Designing a nanobody against a LuxR-type helix-turn-helix protein

The target is an HTH luxR-type domain-containing protein from Bacillales.

Target sequence: MKSDGKEYGLTKRELEILNLLSQGIRYKTIASKLYLSNGTVRNYASTLYDKLEVKNQEEAVQKARDTGLLS

Starting nanobody, numbered sequentially along the chain: QVQLQESGGGLVQPGGSLRLSCAASGSISSEDPVGWYRQAPGKQREPVAISFPGGNTDYAEPVKGRFTISRDNAQNKVYLQMNSLKPEDTAVYYCWLDSYRTYSDSWGQGTQVTVSS

Modelled complex:
Amino acid sequence: MKSDGKEYGLTKRELEILNLLSQGIRYKTIASKLYLSNGTVRNYASTLYDKLEVKNQEEAVQKARDTGLLS
Amino acid sequence: QVQLQESGGGLVQPGGSLRLSCAASGSISSEDPVGWYRQAPGKQREPVAISFPGGNTDYAEPVKGRFTISRDNAQNKVYLQMNSLKPEDTAVYYCWLDSYRTYSDSWGQGTQVTVSS
């Protein structure tokens, strides 16, 4: 069962980045795929961790699996 | 559905300053990344400055130390203060919003900045 992330305040781009992180895709590759800088991807990641109330990527991915945020 | 309108562009001499403003027709949430992109003739549109929820910012390397982004969520406005302008900064500057409310990107129509003697 999947969620669109609105209960956490996730934007479409933030959810897209969360999905890529959950697939084990590195920040540099995410930046290349989305035409963003590495710094921008890190700031997106930090923002979505804050919105999910987690501390790191591993917790973010686990919370996303537990709540159905992953596509 | 959020409509963005840029202003403040124009012609300026090298070393000069400009302040761009972006007004949004709808609410800009504190949850929304907002920022500025630019597109120079013959080049791809590139990010210039992005303000993230929580106060983190990212600037393109060529503008670090010269440009400052700020946001006024209460007035639905985003600003870009551009100092020490160089001819290389000549471009159309676009306001951009990653809208939580509409779940989509929003773009302004652009404002021209020209830096020339």

All structures and binding outcomes here are computed predictions rather than measurements.

Variant 1. Q: Is changing the binder's Phe52 to Asn, in CDR2, predicted to be better, worse or a tie? A: Worse. A large aromatic ring gives way to a small polar amide. Neither design has a reliable pose, so contacts cannot explain the drop. The starting design remains the template.

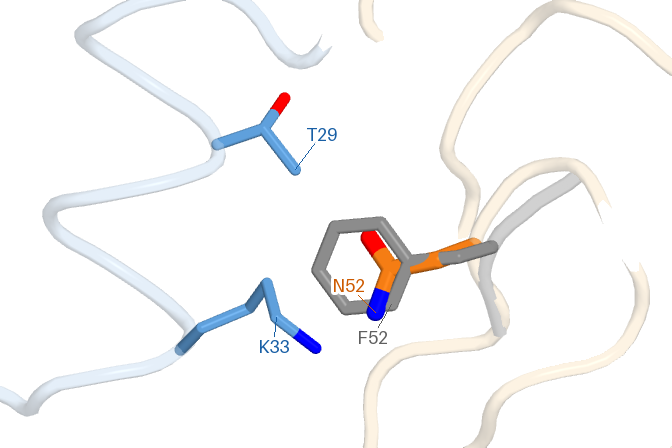
Phe52 to Asn near target Thr29 and Lys33, with the old side chain in gray (overlaid on the new pose), the new one in orange and target residues in blue. Here and below, any dashes link polar atoms that lie close in one sampled model; a bond that most other predictions lack is treated as absent in the text.

Variant 2. Q: Is Trp96 to Val, in CDR3, expected to let the binder engage the target more strongly? A: No, about as strongly. The smaller valine makes no consistent contact with the target, and the tryptophan's role is unclear. Trp96 stays.

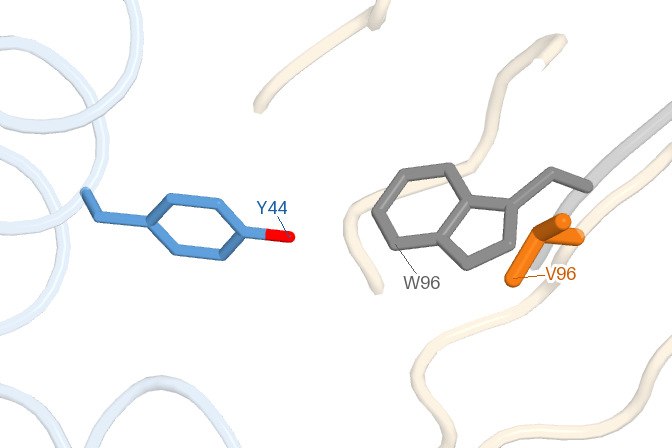
Trp96 to Val, with target Tyr44.

Variant 3. Q: Taken together, are Pro33 to Ala in CDR1, Ile50 to Asp in CDR2 and Tyr100 to Glu in CDR3 favourable or unfavourable for predicted binding? A: Unfavourable. The set removes a rigid proline and adds two negative charges, but the pose remains uncertain and no single change can be blamed.

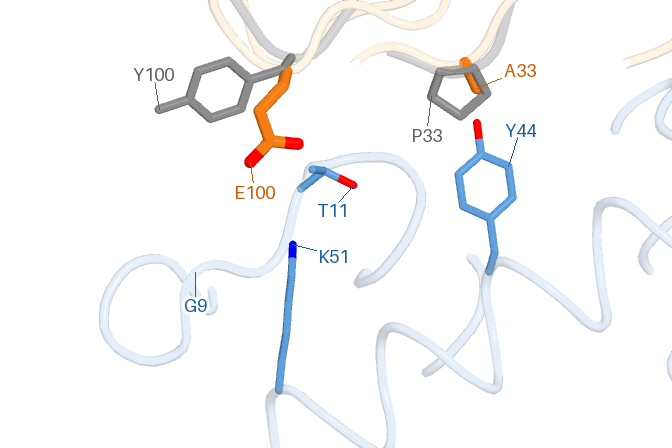
Tyr100 to Glu and Pro33 to Ala, with target Gly9, Thr11, Tyr44 and Lys51.

Variant 4. Q: Does the prediction make Pro53 to Thr, in CDR2, better, worse or a tie? A: Worse. Proline restricts the backbone, so replacing it may loosen the loop, though there are no dependable contacts to check this against.

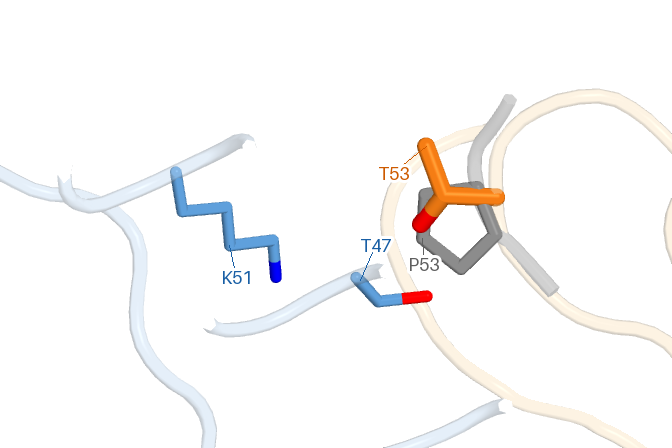
Pro53 to Thr, with target Thr47 and Lys51.

Variant 5. Q: Will Tyr100 to Asn strengthen the binder's modelled hold on the target? A: No, it holds about as strongly. The asparagine rests against target Gly9 and Leu10 and hydrogen bonds to the Leu10 backbone. These loop contacts bring no overall gain, so the template keeps Tyr100.

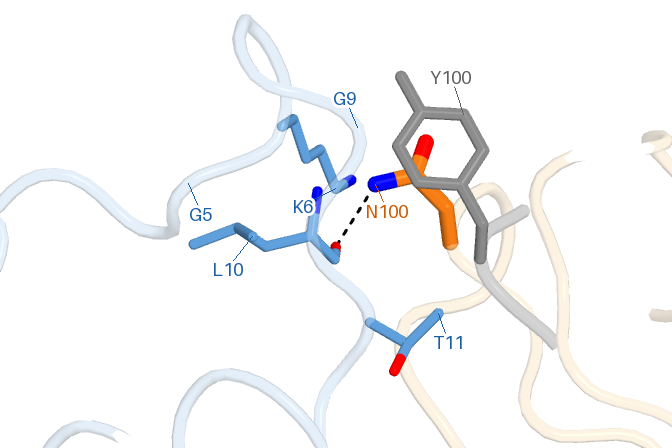
Tyr100 to Asn, with target Lys6, Gly9, Leu10 and Thr11.

Variant 6. Q: Is the combination of Pro33 to Phe, Phe52 to Ala and, in CDR3, Asp98 to Asn expected to favour binding? A: No, it is unfavourable. CDR1 gains an aromatic ring, CDR2 loses one and CDR3 loses a charge. With no settled pose, their effects cannot be separated.

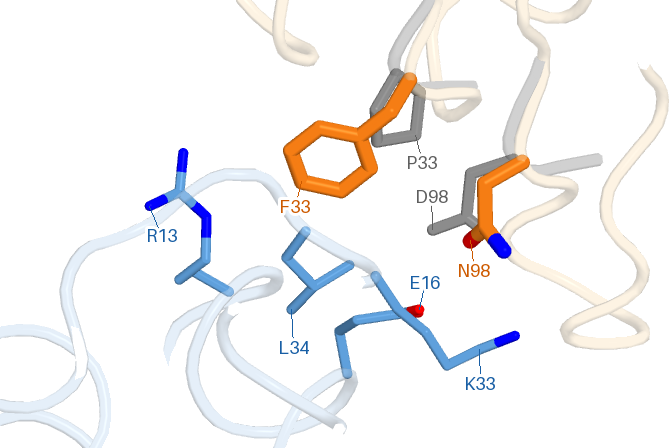
Asp98 to Asn and Pro33 to Phe, with target Arg13, Glu16, Lys33 and Leu34.

Variant 7. Q: Is Pro53 to Val predicted to be better, worse or a tie? A: Worse, again without a trustworthy pose. Polar threonine and nonpolar valine have similar branched shapes and both fall short, suggesting that proline's ring matters more here than polarity.

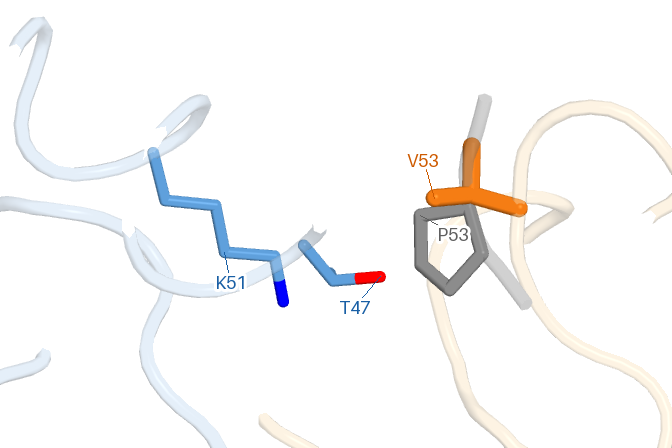
Pro53 to Val, with target Thr47 and Lys51.

Variant 8. Q: Will Asp32 to Asn in CDR1, Phe52 to Arg and Tyr103 to Leu in CDR3 together give stronger predicted engagement? A: No, weaker. The binder becomes more positive and loses two aromatic rings, but its placement is too uncertain to show which matters. The template is still the starting design.

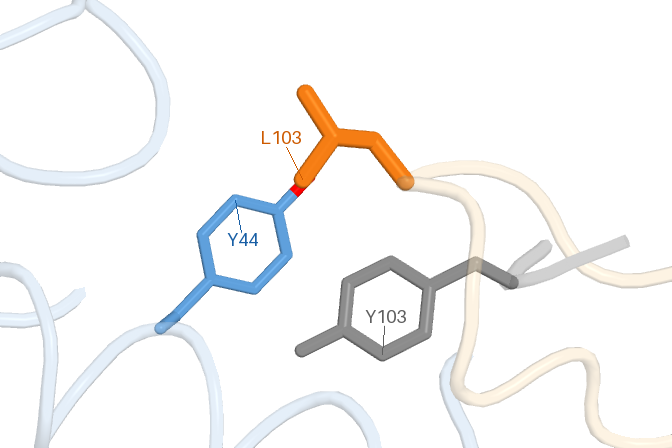
Tyr103 to Leu, with target Tyr44.

Variant 9. Q: Is Glu31 to Lys, in CDR1, favourable or unfavourable for computed binding? A: Favourable. A defined pose emerges, in which the backbone of binder Lys31 hydrogen bonds to target Lys51. That bond does not use the lysine's side chain, so it leaves open why reversing the charge helps. This variant becomes the template.

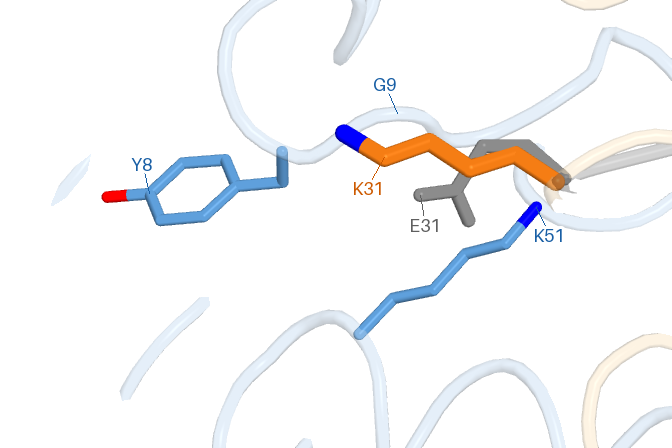
Glu31 to Lys, with target Tyr8, Gly9 and Lys51.

Variant 10. Q: How does Phe52 to His fare in the prediction: better, worse or a tie? A: Far worse. In the template, Phe52 lies against Thr40, Asn43 and Tyr44 on a target helix. With histidine, the pose is no longer reliable. A smaller, more polar ring apparently cannot replace that hydrophobic packing.

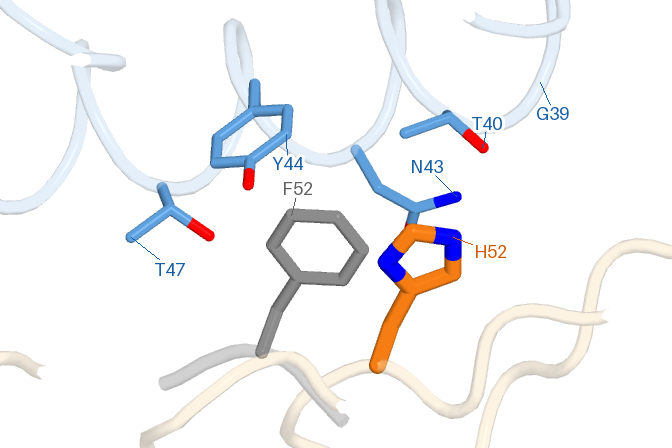
Phe52 to His, with target Thr40, Asn43, Tyr44 and Thr47.

Variant 11. Q: Is Tyr103 to Phe expected to let the binder engage more strongly? A: Yes, more strongly. The tyrosine hydrogen bonds to the backbone of target Asp4 and touches Asp4, Lys6, Thr11 and Lys12. Phenylalanine keeps only Thr11 and Lys12 of these, and adds Leu15. Without the hydroxyl, the ring seems to settle on a more hydrophobic surface, outweighing the lost bond. Phe103 joins the template.

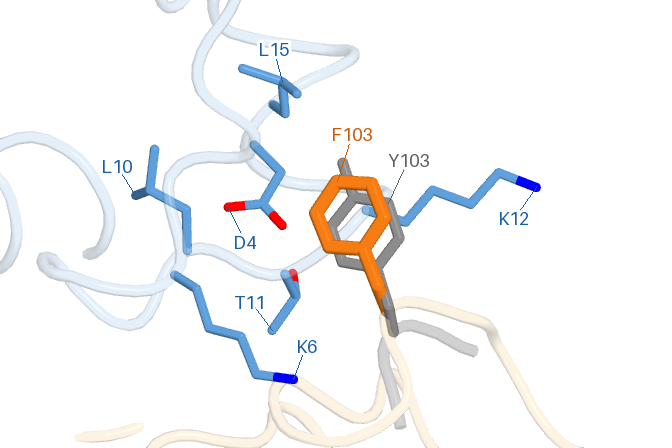
Tyr103 to Phe, with target Asp4, Lys6, Thr11, Lys12 and Leu15.

Variant 12. Q: As a set, are Pro33 to Asn, Asn56 to Lys in CDR2 and Asp98 to Glu favourable or unfavourable for predicted binding? A: Strongly favourable. Pro33 rests on target Tyr44, whereas Asn33 hydrogen bonds to Glu14. Asn56 only grazes target Asn43, whereas Lys56 lies along Ser46 and Thr47 and forms a salt bridge with Asp50. The longer Glu98 keeps aspartate's hydrogen bonds to target Thr11 and Tyr44, adds packing against Tyr44 and bonds to the Arg13 backbone. Elsewhere, binder Lys31 now presses against Lys51, and Phe52 leaves Thr40. The gain cannot be assigned to one change, and all three enter the template.

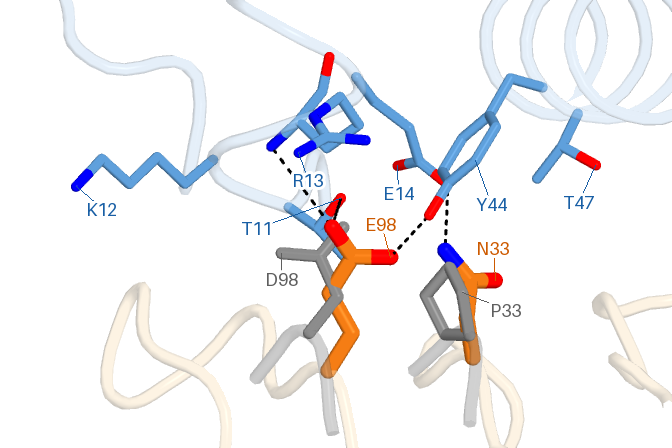
Asp98 to Glu and Pro33 to Asn, with target Thr11, Arg13, Glu14 and Tyr44.

Variant 13. Q: Is Phe103 to Gly modelled as better, worse or a tie? A: Far worse. The ring covers target Thr11, Lys12 and Leu15, while glycine hardly reaches Thr11. The binder shifts, losing its Lys31 contacts with Lys51 and its Asn33 bond to Glu14. New contacts from Phe52 to Thr40, and from Tyr100 to Thr47 and Lys51, do not compensate. Phe103 probably anchors the pose, and it stays.

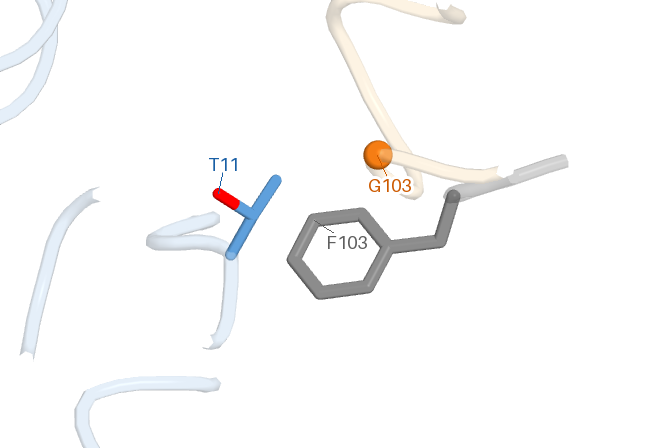
Phe103 to Gly, with target Thr11.

Variant 14. Q: Will Glu98 to Ser give stronger predicted engagement? A: No, far weaker. Serine only brushes target Thr11, Lys12 and Arg13, losing glutamate's hydrogen bonds to Thr11, Tyr44 and the Arg13 backbone. Binder Asn33, Lys56 and Asp58 pick up contacts with Thr11, Asn43 and Thr40 respectively, without making up the loss. The site appears to need the reach and hydrogen-bond acceptors of Glu98, which is kept.

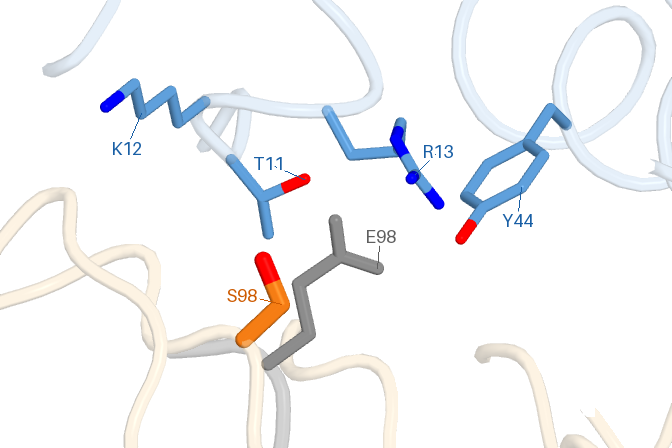
Glu98 to Ser, with target Thr11, Lys12, Arg13 and Tyr44.

Variant 15. Q: Is Asp58 to Gln, in CDR2, expected to be favourable or unfavourable for binding? A: Favourable. Aspartate hydrogen bonds to target Ser37 and Thr40. Glutamine gives up those bonds but stays against Thr40, extends over Gly39 and bonds to Asn43. A longer, neutral amide may better suit this uncharged stretch of helix. The template takes Gln58.

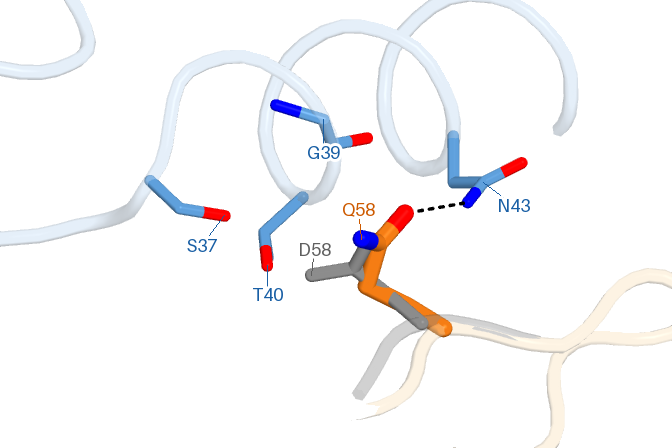
Asp58 to Gln, with target Ser37, Gly39, Thr40 and Asn43.

Variant 16. Q: Is Phe52 to Gln predicted to be better, worse or a tie? A: Far worse. The ring's packing against target Asn43 and Tyr44 is lost, and the pose becomes uncertain. Together with the asparagine and histidine results, this suggests a need for a broad, nonpolar face here. Phe52 stays.

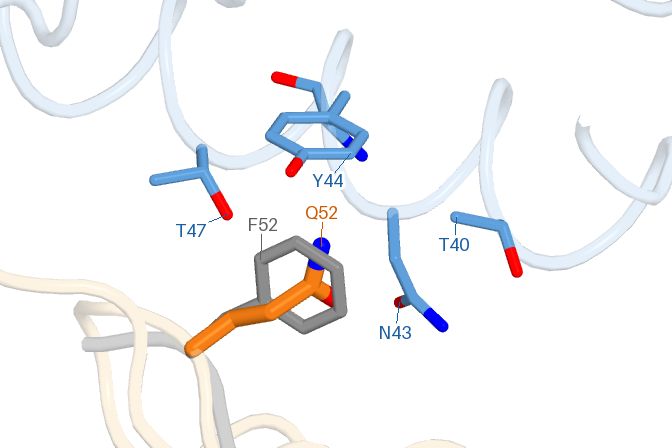
Phe52 to Gln, laid onto the template's pose, with target Thr40, Asn43, Tyr44 and Thr47.

Variant 17. Q: Will Tyr100 to Phe let the binder engage more strongly in the prediction? A: No, about as strongly. Both rings lie against target Gly9 and Thr11, and phenylalanine also touches Lys6. The hydroxyl seems to contribute little. The template keeps Tyr100.

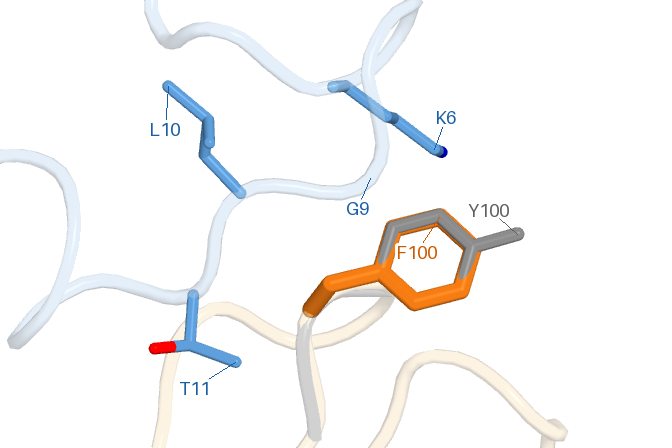
Tyr100 to Phe, with target Lys6, Gly9, Leu10 and Thr11.

Variant 18. Q: Is Thr57 to Ser, in CDR2, favourable or unfavourable for computed binding? A: Neither; it looks neutral. The backbone of Thr57 hydrogen bonds to target Asn43, which serine only skims, while binder Lys56 gains contact with Thr47. These small differences may cancel. Thr57 stays.

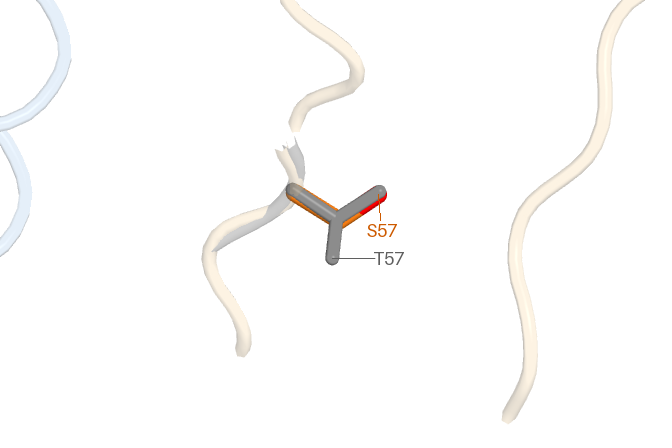
Thr57 to Ser, with no target residue close enough to be drawn.

The best design overall is variant 15, which carries Glu31 to Lys, Pro33 to Asn, Asn56 to Lys, Asp58 to Gln, Asp98 to Glu and Tyr103 to Phe. It is predicted to bind far better than the starting design, with a confidently modelled interface.

Final sequence: QVQLQESGGGLVQPGGSLRLSCAASGSISSKDNVGWYRQAPGKQREPVAISFPGGKTQYAEPVKGRFTISRDNAQNKVYLQMNSLKPEDTAVYYCWLESYRTFSDSWGQGTQVTVSS

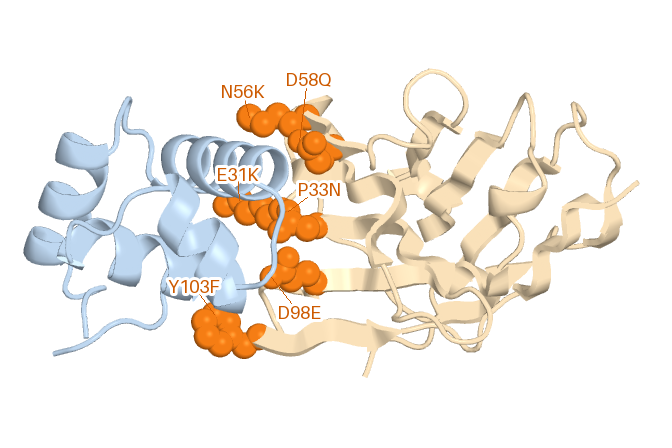
The final complex, with the target in pale blue, the binder in pale orange and side chains that differ from the start as orange spheres.

What does this target want from a binder? The predictions favour two hydrophobic rings and a long acidic side chain: binder Phe52 against target Asn43 and Tyr44, Phe103 against Thr11, Lys12 and Leu15, and Glu98 hydrogen bonding to Thr11 and Tyr44. Around these, they favour lysine over glutamate at 31, a long neutral amide at 58 reaching target Asn43, and proline at 53, which ends up against Thr47. Asn33 bonding to target Glu14 and Lys56 pairing with Asp50 also belong to the favoured interface, though neither change is tested alone.

Binder positions 57, 96 and 100 tolerate the single changes tried, with no predicted gain. The predictions argue against polar replacements for Phe52, threonine or valine at 53, serine at 98, and either removing the ring at 103 or restoring its hydroxyl.